Designing a minibinder against S-adenosylmethionine decarboxylase proenzyme

Target, the proenzyme from Planctomycetota (possibly one domain of it): MTFRRIYELYKGRHLLIDCQGVPRDVCLNDQLILESMAKAATRAGATVISQVRYHFGHNSPPGFTAMVLLDESHCSAHCYADLGLMALDIFTCGRTNPSDILKYILEDVDLGQVTTVQMPRFTVPVTPVTSTSSPHLEAPLSGIADHGGSLELIEE

Starting binder, 93 residues: NENALLSRNKTKALLVYLEIFLQEIDQSIQMLPNPDEDLVKEAYRAMDRLARGVIRYQAGGRRLTIREAKELLSRAEEIDSIFQEIKEKVRSQ

The two are predicted to dock like this:
Amino acid sequence: MTFRRIYELYKGRHLLIDCQGVPRDVCLNDQLILESMAKAATRAGATVISQVRYHFGHNSPPGFTAMVLLDESHCSAHCYADLGLMALDIFTCGRTNPSDILKYILEDVDLGQVTTVQMPRFTVPVTPVTSTSSPHLEAPLSGIADHGGSLELIEE
Amino acid sequence: NENALLSRNKTKALLVYLEIFLQEIDQSIQMLPNPDEDLVKEAYRAMDRLARGVIRYQAGGRRLTIREAKELLSRAEEIDSIFQEIKEKVRSQ
């Protein structure tokens, strides 16, 4: 079964995700989370540019930071294994919707209880500056940047 | 086939996705200048119905059937259709 809808609202979306009760083996597995983010971003239509991870715990409680650089976008994860906490940060511009990226991550990995806040970015109208170097602001944007996205229901 | 269960992961992913979807529609309507009031009321009524369903399924903690997932997505599609109509009317002002 496939439910398809292309839906994007504006220039940028910033999805902030707090995860609690994350399994300890997940919070120690920086490779799994990095790979899951990169795969999810690709499946959501984003282009993966670079991937980096750093497993910490040398002089601190164990955990990791993982980051995926996307074309004009990014995903990051910060995990604290002893606390079962993970913070995800997904920022996209263009057609890719962070909610699609998160959906694919959650389909593959148990991240415990998930709390989300999405914030629109670049909501103030921007007029290209002229050669006079005088910046100006237009009246507040009358609408939302209308960008397409995809909504799919995937059967098992 | 439609009585088959989604995995727990897919159930959670869908419910979280629908929460984010509702946040996006709410934020988008609030950003529109002078939207048609009757359409806005219709949208929020449909959004409230979907939100109550999502909360009920989250509280129940069980896996969704494919039929239940399709029903939730159909409600989201209805909301999106109303929202597109709101945008079209604003653009034509």

The binder's first helix lay across a target helix, spanning Ser99 to Glu107, and a neighboring strand, Val114 to Gln118. The site offered greasy side chains such as Leu15 and Leu106, exposed backbone groups, and charges including Arg13 and Asp110. All structures and changes in binding here were computed, not measured. At each step, a script mutated the current lead, the best binder so far.

1. Valine in place of Asn9, together with valine in place of Lys70, was expected to hurt badly. Asn9 had hydrogen-bonded to the backbone of target Glu107, whereas valine, with no polar side-chain atoms, could only rest against that residue. Position 70 had no steady target contact in either form, making the lost bond the likelier cause.

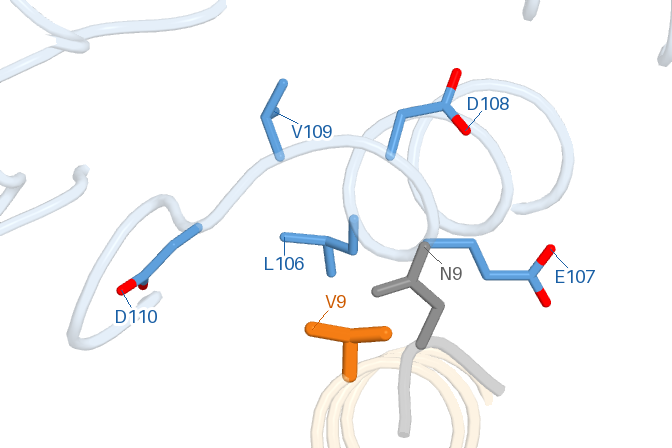
Valine in place of Asn9 near target Leu106 to Asp110, with the old side chain gray, the new one orange and target residues blue. In every panel, a dashed line is a polar contact in that particular model; the description keeps to bonds found in a majority of the models.

2. Tryptophan in place of Tyr17 gave a better predicted binder. Like tyrosine, it lay against target Ser99 and Lys103, but it added hydrogen bonds to Ser99 and Asp100. A broad ring carrying a hydrogen-bond donor seemed to suit this polar patch. This variant became the current lead.

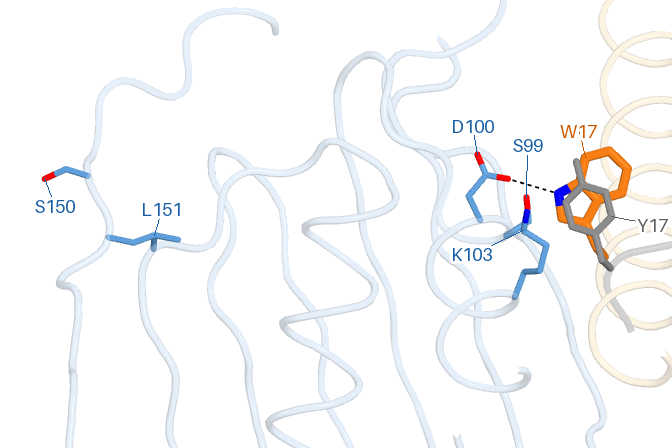
Tryptophan in place of Tyr17, with target Ser99, Asp100 and Lys103.

3. With threonine in place of Ile20 and leucine in place of Phe83, the design was a poorer predicted binder. Ile20 had nestled among target Leu15, Ser99, Thr116 and Gln118. Threonine hydrogen-bonded to Ser99 but lost Gln118, perhaps a poor trade beside greasy Leu15. Position 83 also lost its faint touch on target Leu9.

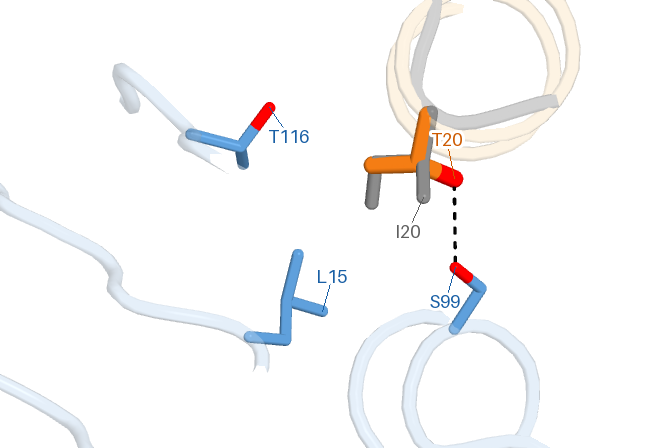
Threonine in place of Ile20 near target Leu15, Ser99 and Thr116, with the old binder overlaid on the new pose.

4. Tryptophan in place of Ala13 and asparagine in place of Trp17 were together expected to hurt greatly. The variant could not be placed on the target with confidence. Ala13 had sat against target Lys103 and Leu106, where a large ring may not fit, while asparagine removed the ring that had covered Ser99 and Lys103. Either could have been responsible.

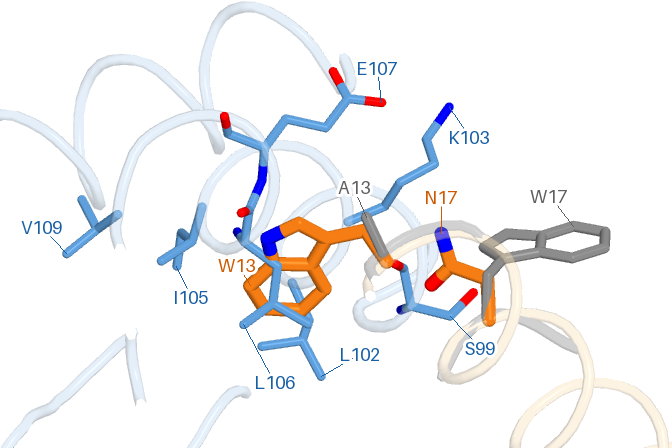
Tryptophan in place of Ala13 and asparagine in place of Trp17, overlaid on the earlier pose near target Ser99, Lys103 and Leu106.

5. Phenylalanine in place of both Lys12 and Ile20 made a far poorer predicted binder, with no reliable pose. Phenylalanine could supply neither Lys12's salt bridge to target Asp110 nor its hydrogen bond to the Gly112 backbone. At position 20, the ring may have crowded the space between target Leu15 and Thr116.

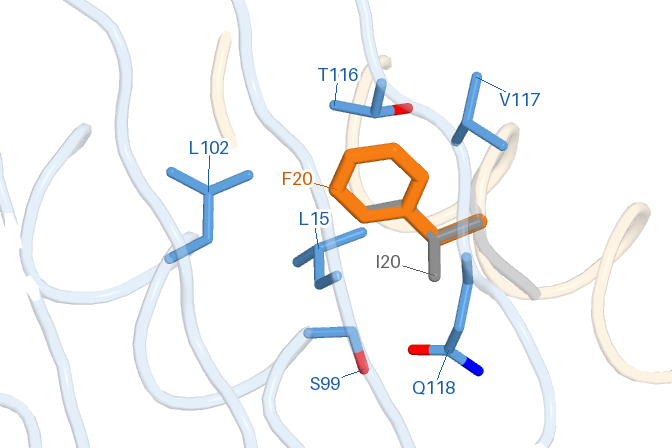
Phenylalanine in place of Ile20, overlaid on the earlier pose near target Leu15, Ser99 and Thr116.

6. Aspartate in place of Ser28 left predicted binding about the same. Serine had only grazed target Leu9 and Tyr10; aspartate leaned on both and hydrogen-bonded to Tyr10. Binder Glu24 lost its own contact with Tyr10, possibly offsetting the gain, and the mutation was not kept.

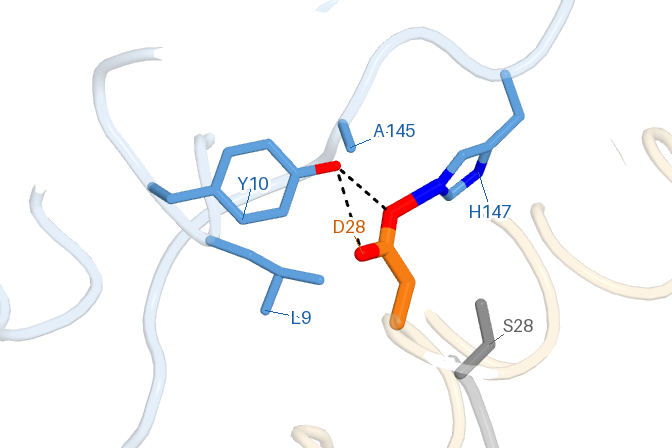
Aspartate in place of Ser28, with target Leu9 and Tyr10.

7. Next came aspartate in place of Ile20 and tyrosine in place of Ser28, a pair expected to hurt severely. No dependable pose emerged. Burying a charge beside target Leu15 would be costly, since aspartate would have to shed its water, though the bulkier residue at 28 may also have contributed.

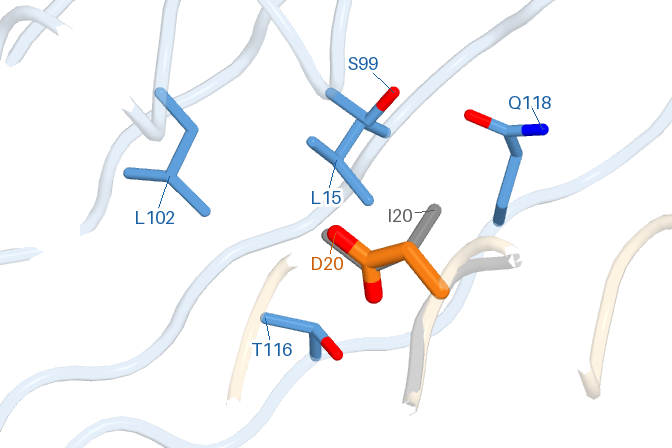
Aspartate in place of Ile20, overlaid on the earlier pose near target Leu15, Leu102 and Thr116.

8. Asparagine in place of Gln27, with leucine in place of Met31, was expected to help. The shorter amide kept the hydrogen bond to the backbone of target Gln118 and added contact with Pro120. Leucine retained methionine's contacts with target Leu9, Tyr10 and Pro120 and also reached Thr123. The pair may have seated this end of the helix more snugly, and both mutations entered the current lead.

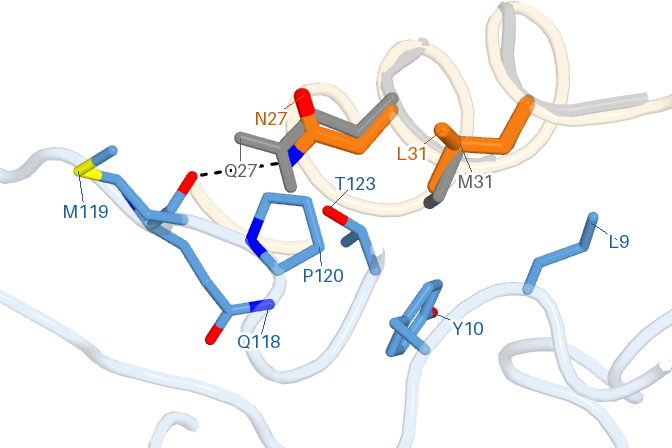
Asparagine in place of Gln27 and leucine in place of Met31 near target Tyr10, Gln118, Pro120 and Thr123, with the old binder overlaid on the new pose.

9. Arginine in place of Lys41 and lysine in place of Arg91 made no real difference to predicted binding. Both preserved the positive charge. Position 41 stayed clear of the target, and Lys91's new contact with target Tyr7 brought no evident benefit. Neither was kept.

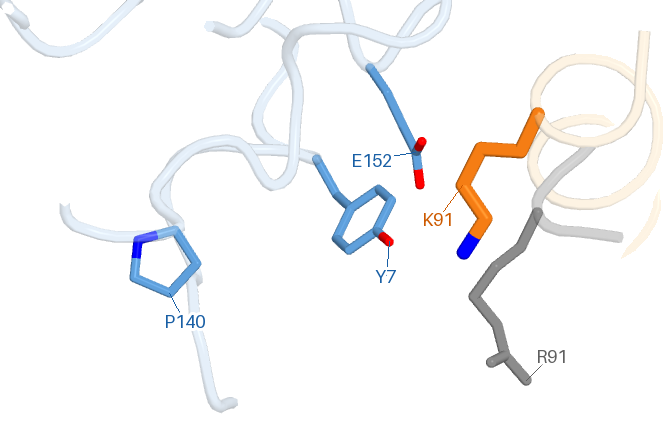
Lysine in place of Arg91, with target Tyr7, Pro140 and Glu152.

10. Arginine in place of Lys10, methionine in place of Phe21 and glycine in place of Lys87 were expected to be roughly neutral. Lys10 had rested on target Glu107; arginine added a salt bridge there and reached Ile154. Gly87 made a backbone hydrogen bond to target Tyr7, while Met21 loosened the contact with target Ile144. The new polar contacts brought no net gain, and the current lead stood.

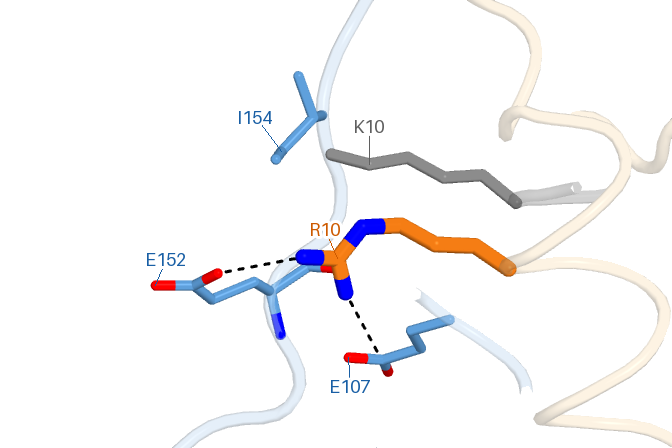
Arginine in place of Lys10, with target Glu107 and Ile154.

11. Asparagine in place of Lys10, tyrosine in place of Phe21 and leucine in place of Ile25 produced a poorer predicted binder. Short, uncharged Asn10 only brushed target Glu107. Positions 21 and 25 both left target Ile144, making just glancing contact with Phe3 and Ile6, respectively. Looser packing at several places plausibly added up.

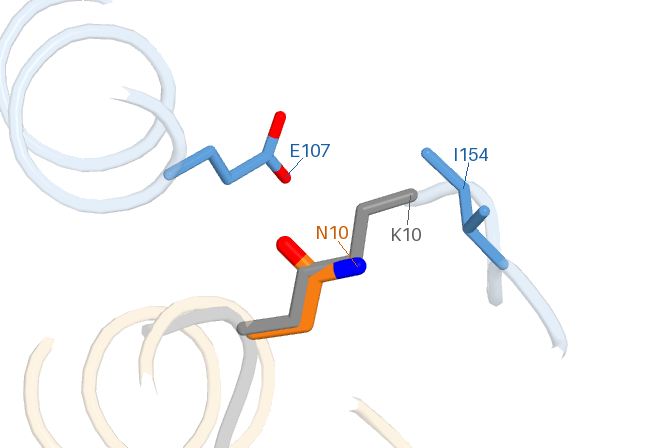
Asparagine in place of Lys10, with target Glu107 and Ile154.

12. Alanine in place of Gln23 and Leu32, plus histidine in place of Gln93, was expected to hurt a great deal. Gln23 had hydrogen-bonded to target Thr116 and Gln118, including their backbones, and lain against Val117. Alanine scarcely reached Gln118. Position 32 lost target Leu9, and position 93 made no steady contact either way. Losing the amide's hold on the strand was probably the main cost.

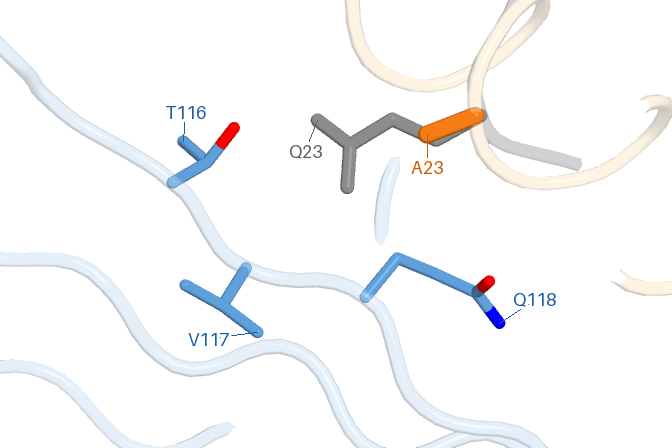
Alanine in place of Gln23, with target Thr116, Val117 and Gln118.

13. Histidine in place of Trp17 was about as good a predicted binder as the current lead, and was not adopted. The smaller ring lost the hydrogen bond to target Asp100 but kept the one to Ser99, still lay against Lys103, and bonded to the Ser150 backbone. It apparently did much the same job.

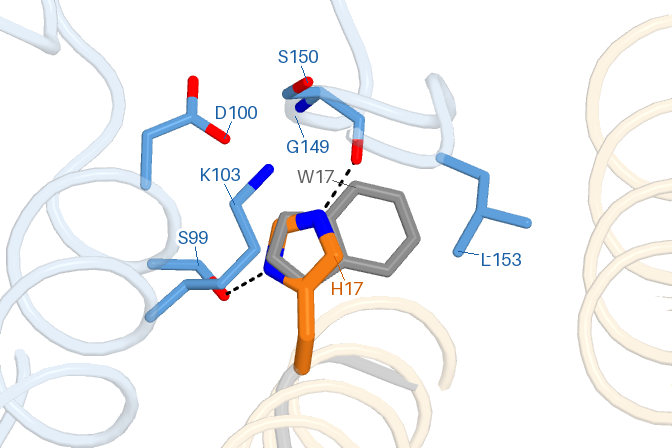
Histidine in place of Trp17, with target Ser99, Asp100, Lys103 and Ser150.

14. Histidine in place of Trp17, now with aspartate in place of Gln84, again left predicted binding essentially unchanged. Position 84 had no steady target contact before or after. Histidine held target Ser99 and Lys103 without Asp100 or Ser150, suggesting that those two were dispensable. The current lead kept tryptophan.

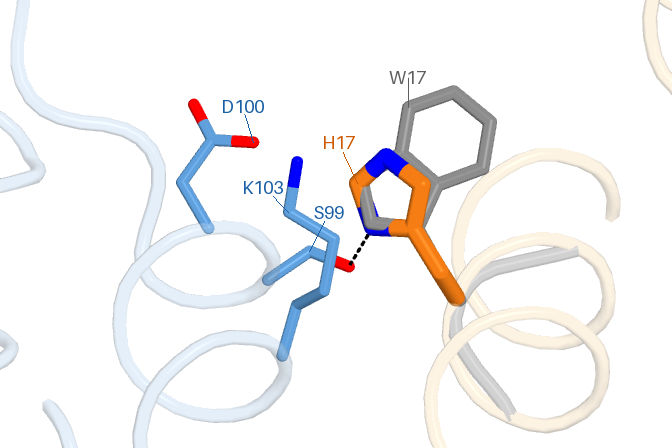
Histidine in place of Trp17 near target Ser99, Asp100 and Lys103, with the old binder overlaid on the new pose.

15. On its own, glutamate in place of Asn9 was expected to hurt sharply. The variant had no trustworthy pose. Glutamate cannot donate a hydrogen bond to the backbone of target Glu107 as asparagine can, and its charge was probably unwelcome near the target's acidic Glu107 and Asp108.

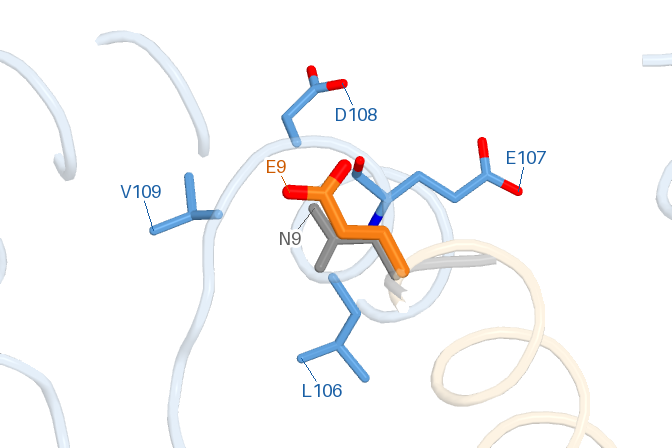
Glutamate in place of Asn9, overlaid on the earlier pose near target Leu106 to Val109.

16. Arginine in place of Asn9, phenylalanine in place of Leu73 and isoleucine in place of Glu77 yielded a poorer predicted binder. Arginine bonded to the backbone of target Asp108 instead of Glu107. Nearby, binder Lys12 lost its salt bridge to Asp110, and binder Val16 lost Val114. Position 73 moved from target Ile154 to Ser150 and Leu151, while 77 stayed out of contact. The longer side chain at 9 may have disturbed its neighbors.

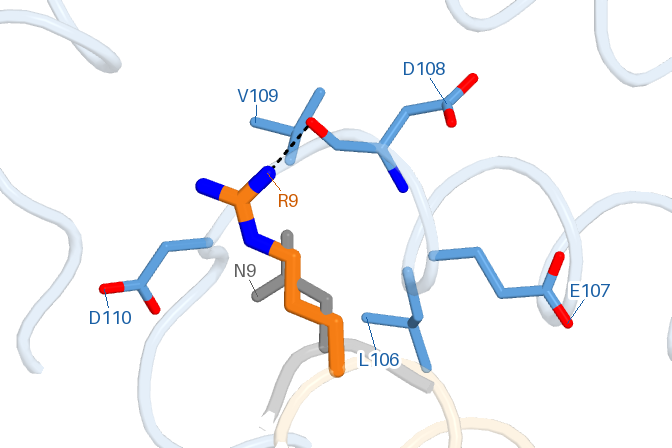
Arginine in place of Asn9, with target Glu107, Asp108, Val109 and Asp110.

17. Valine in place of Ile20, lysine in place of Ala46 and tyrosine in place of Lys87 were together expected to help. Valine, smaller but still greasy, kept isoleucine's partners, and position 46 remained off the interface. Lys87 had merely skimmed target Leu141, whereas tyrosine lay against target Tyr7, Leu9 and Val126 and hydrogen-bonded to the Glu8 backbone. That new patch was the likeliest source of the gain, although tyrosine was never tested alone. All three joined the current lead.

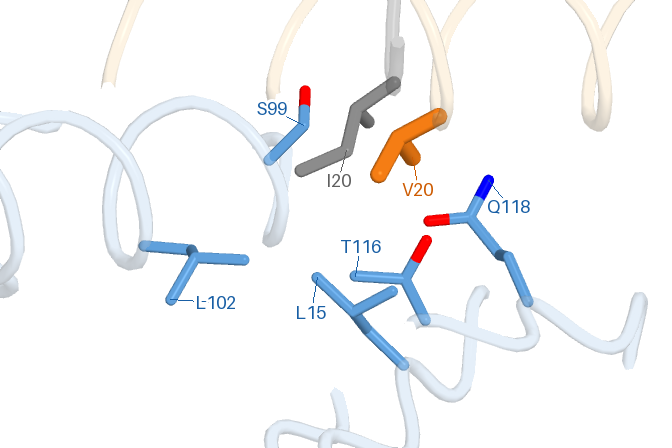
Valine in place of Ile20, with target Leu15, Ser99, Thr116 and Gln118.

18. Alanine in place of Ser7, leucine in place of Ile25 and asparagine in place of Ser28 were expected neither to help nor to hurt. Position 7 let go of target Glu156, and positions 25 and 28 of His147. Asn28 instead met target Leu9 and hydrogen-bonded to Tyr10. Gains and losses seemed to balance, and the current lead stayed.

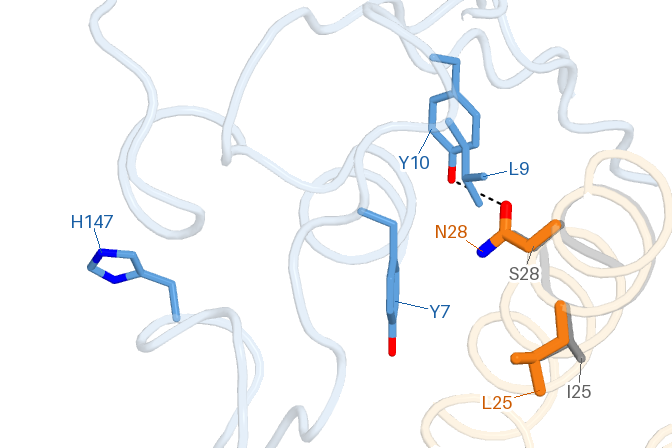
Leucine in place of Ile25 and asparagine in place of Ser28, with target Leu9, Tyr10 and His147.

The best design came from step 17 and carried Trp17, Val20, Asn27, Leu31, Lys46 and Tyr87. It was a far better predicted binder than the start, with a confidently modelled interface.

Final binder: NENALLSRNKTKALLVWLEVFLQEIDNSIQLLPNPDEDLVKEAYRKMDRLARGVIRYQAGGRRLTIREAKELLSRAEEIDSIFQEIYEKVRSQ

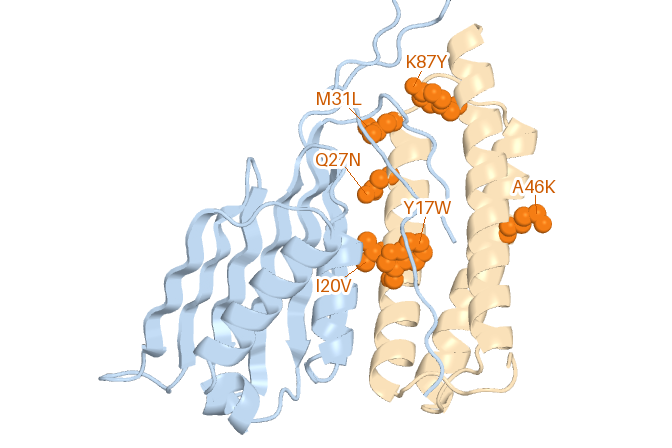
The whole final complex, with the target pale blue, the binder pale orange and side chains that differ from the start as orange spheres.

For this target, the predictions favor a first helix held by polar side chains that reach the target's backbone: binder Asn9 to Glu107, Lys12 to Gly112 (with a salt bridge to Asp110), Gln23 to Thr116 and Gln118, and Asn27 to Gln118. Among these, they favor compact nonpolar residues at binder positions 13, 16 and 20, and a hydrogen-bonding ring, tryptophan or histidine, at 17 over target Ser99 and Lys103. Binder Leu31 against target Pro120 and Tyr87 against target Tyr7, Leu9 and Val126 extend the interface, while position 28 accepts several small polar residues.

The predictions argue against replacing binder Asn9, especially with an acid, shortening Gln23 to alanine, removing Lys12's charge, adding bulk at 13, or putting a polar, charged or aromatic residue at 20. Apart from glutamate at 9, these warnings rest on combined mutations and remain inferences.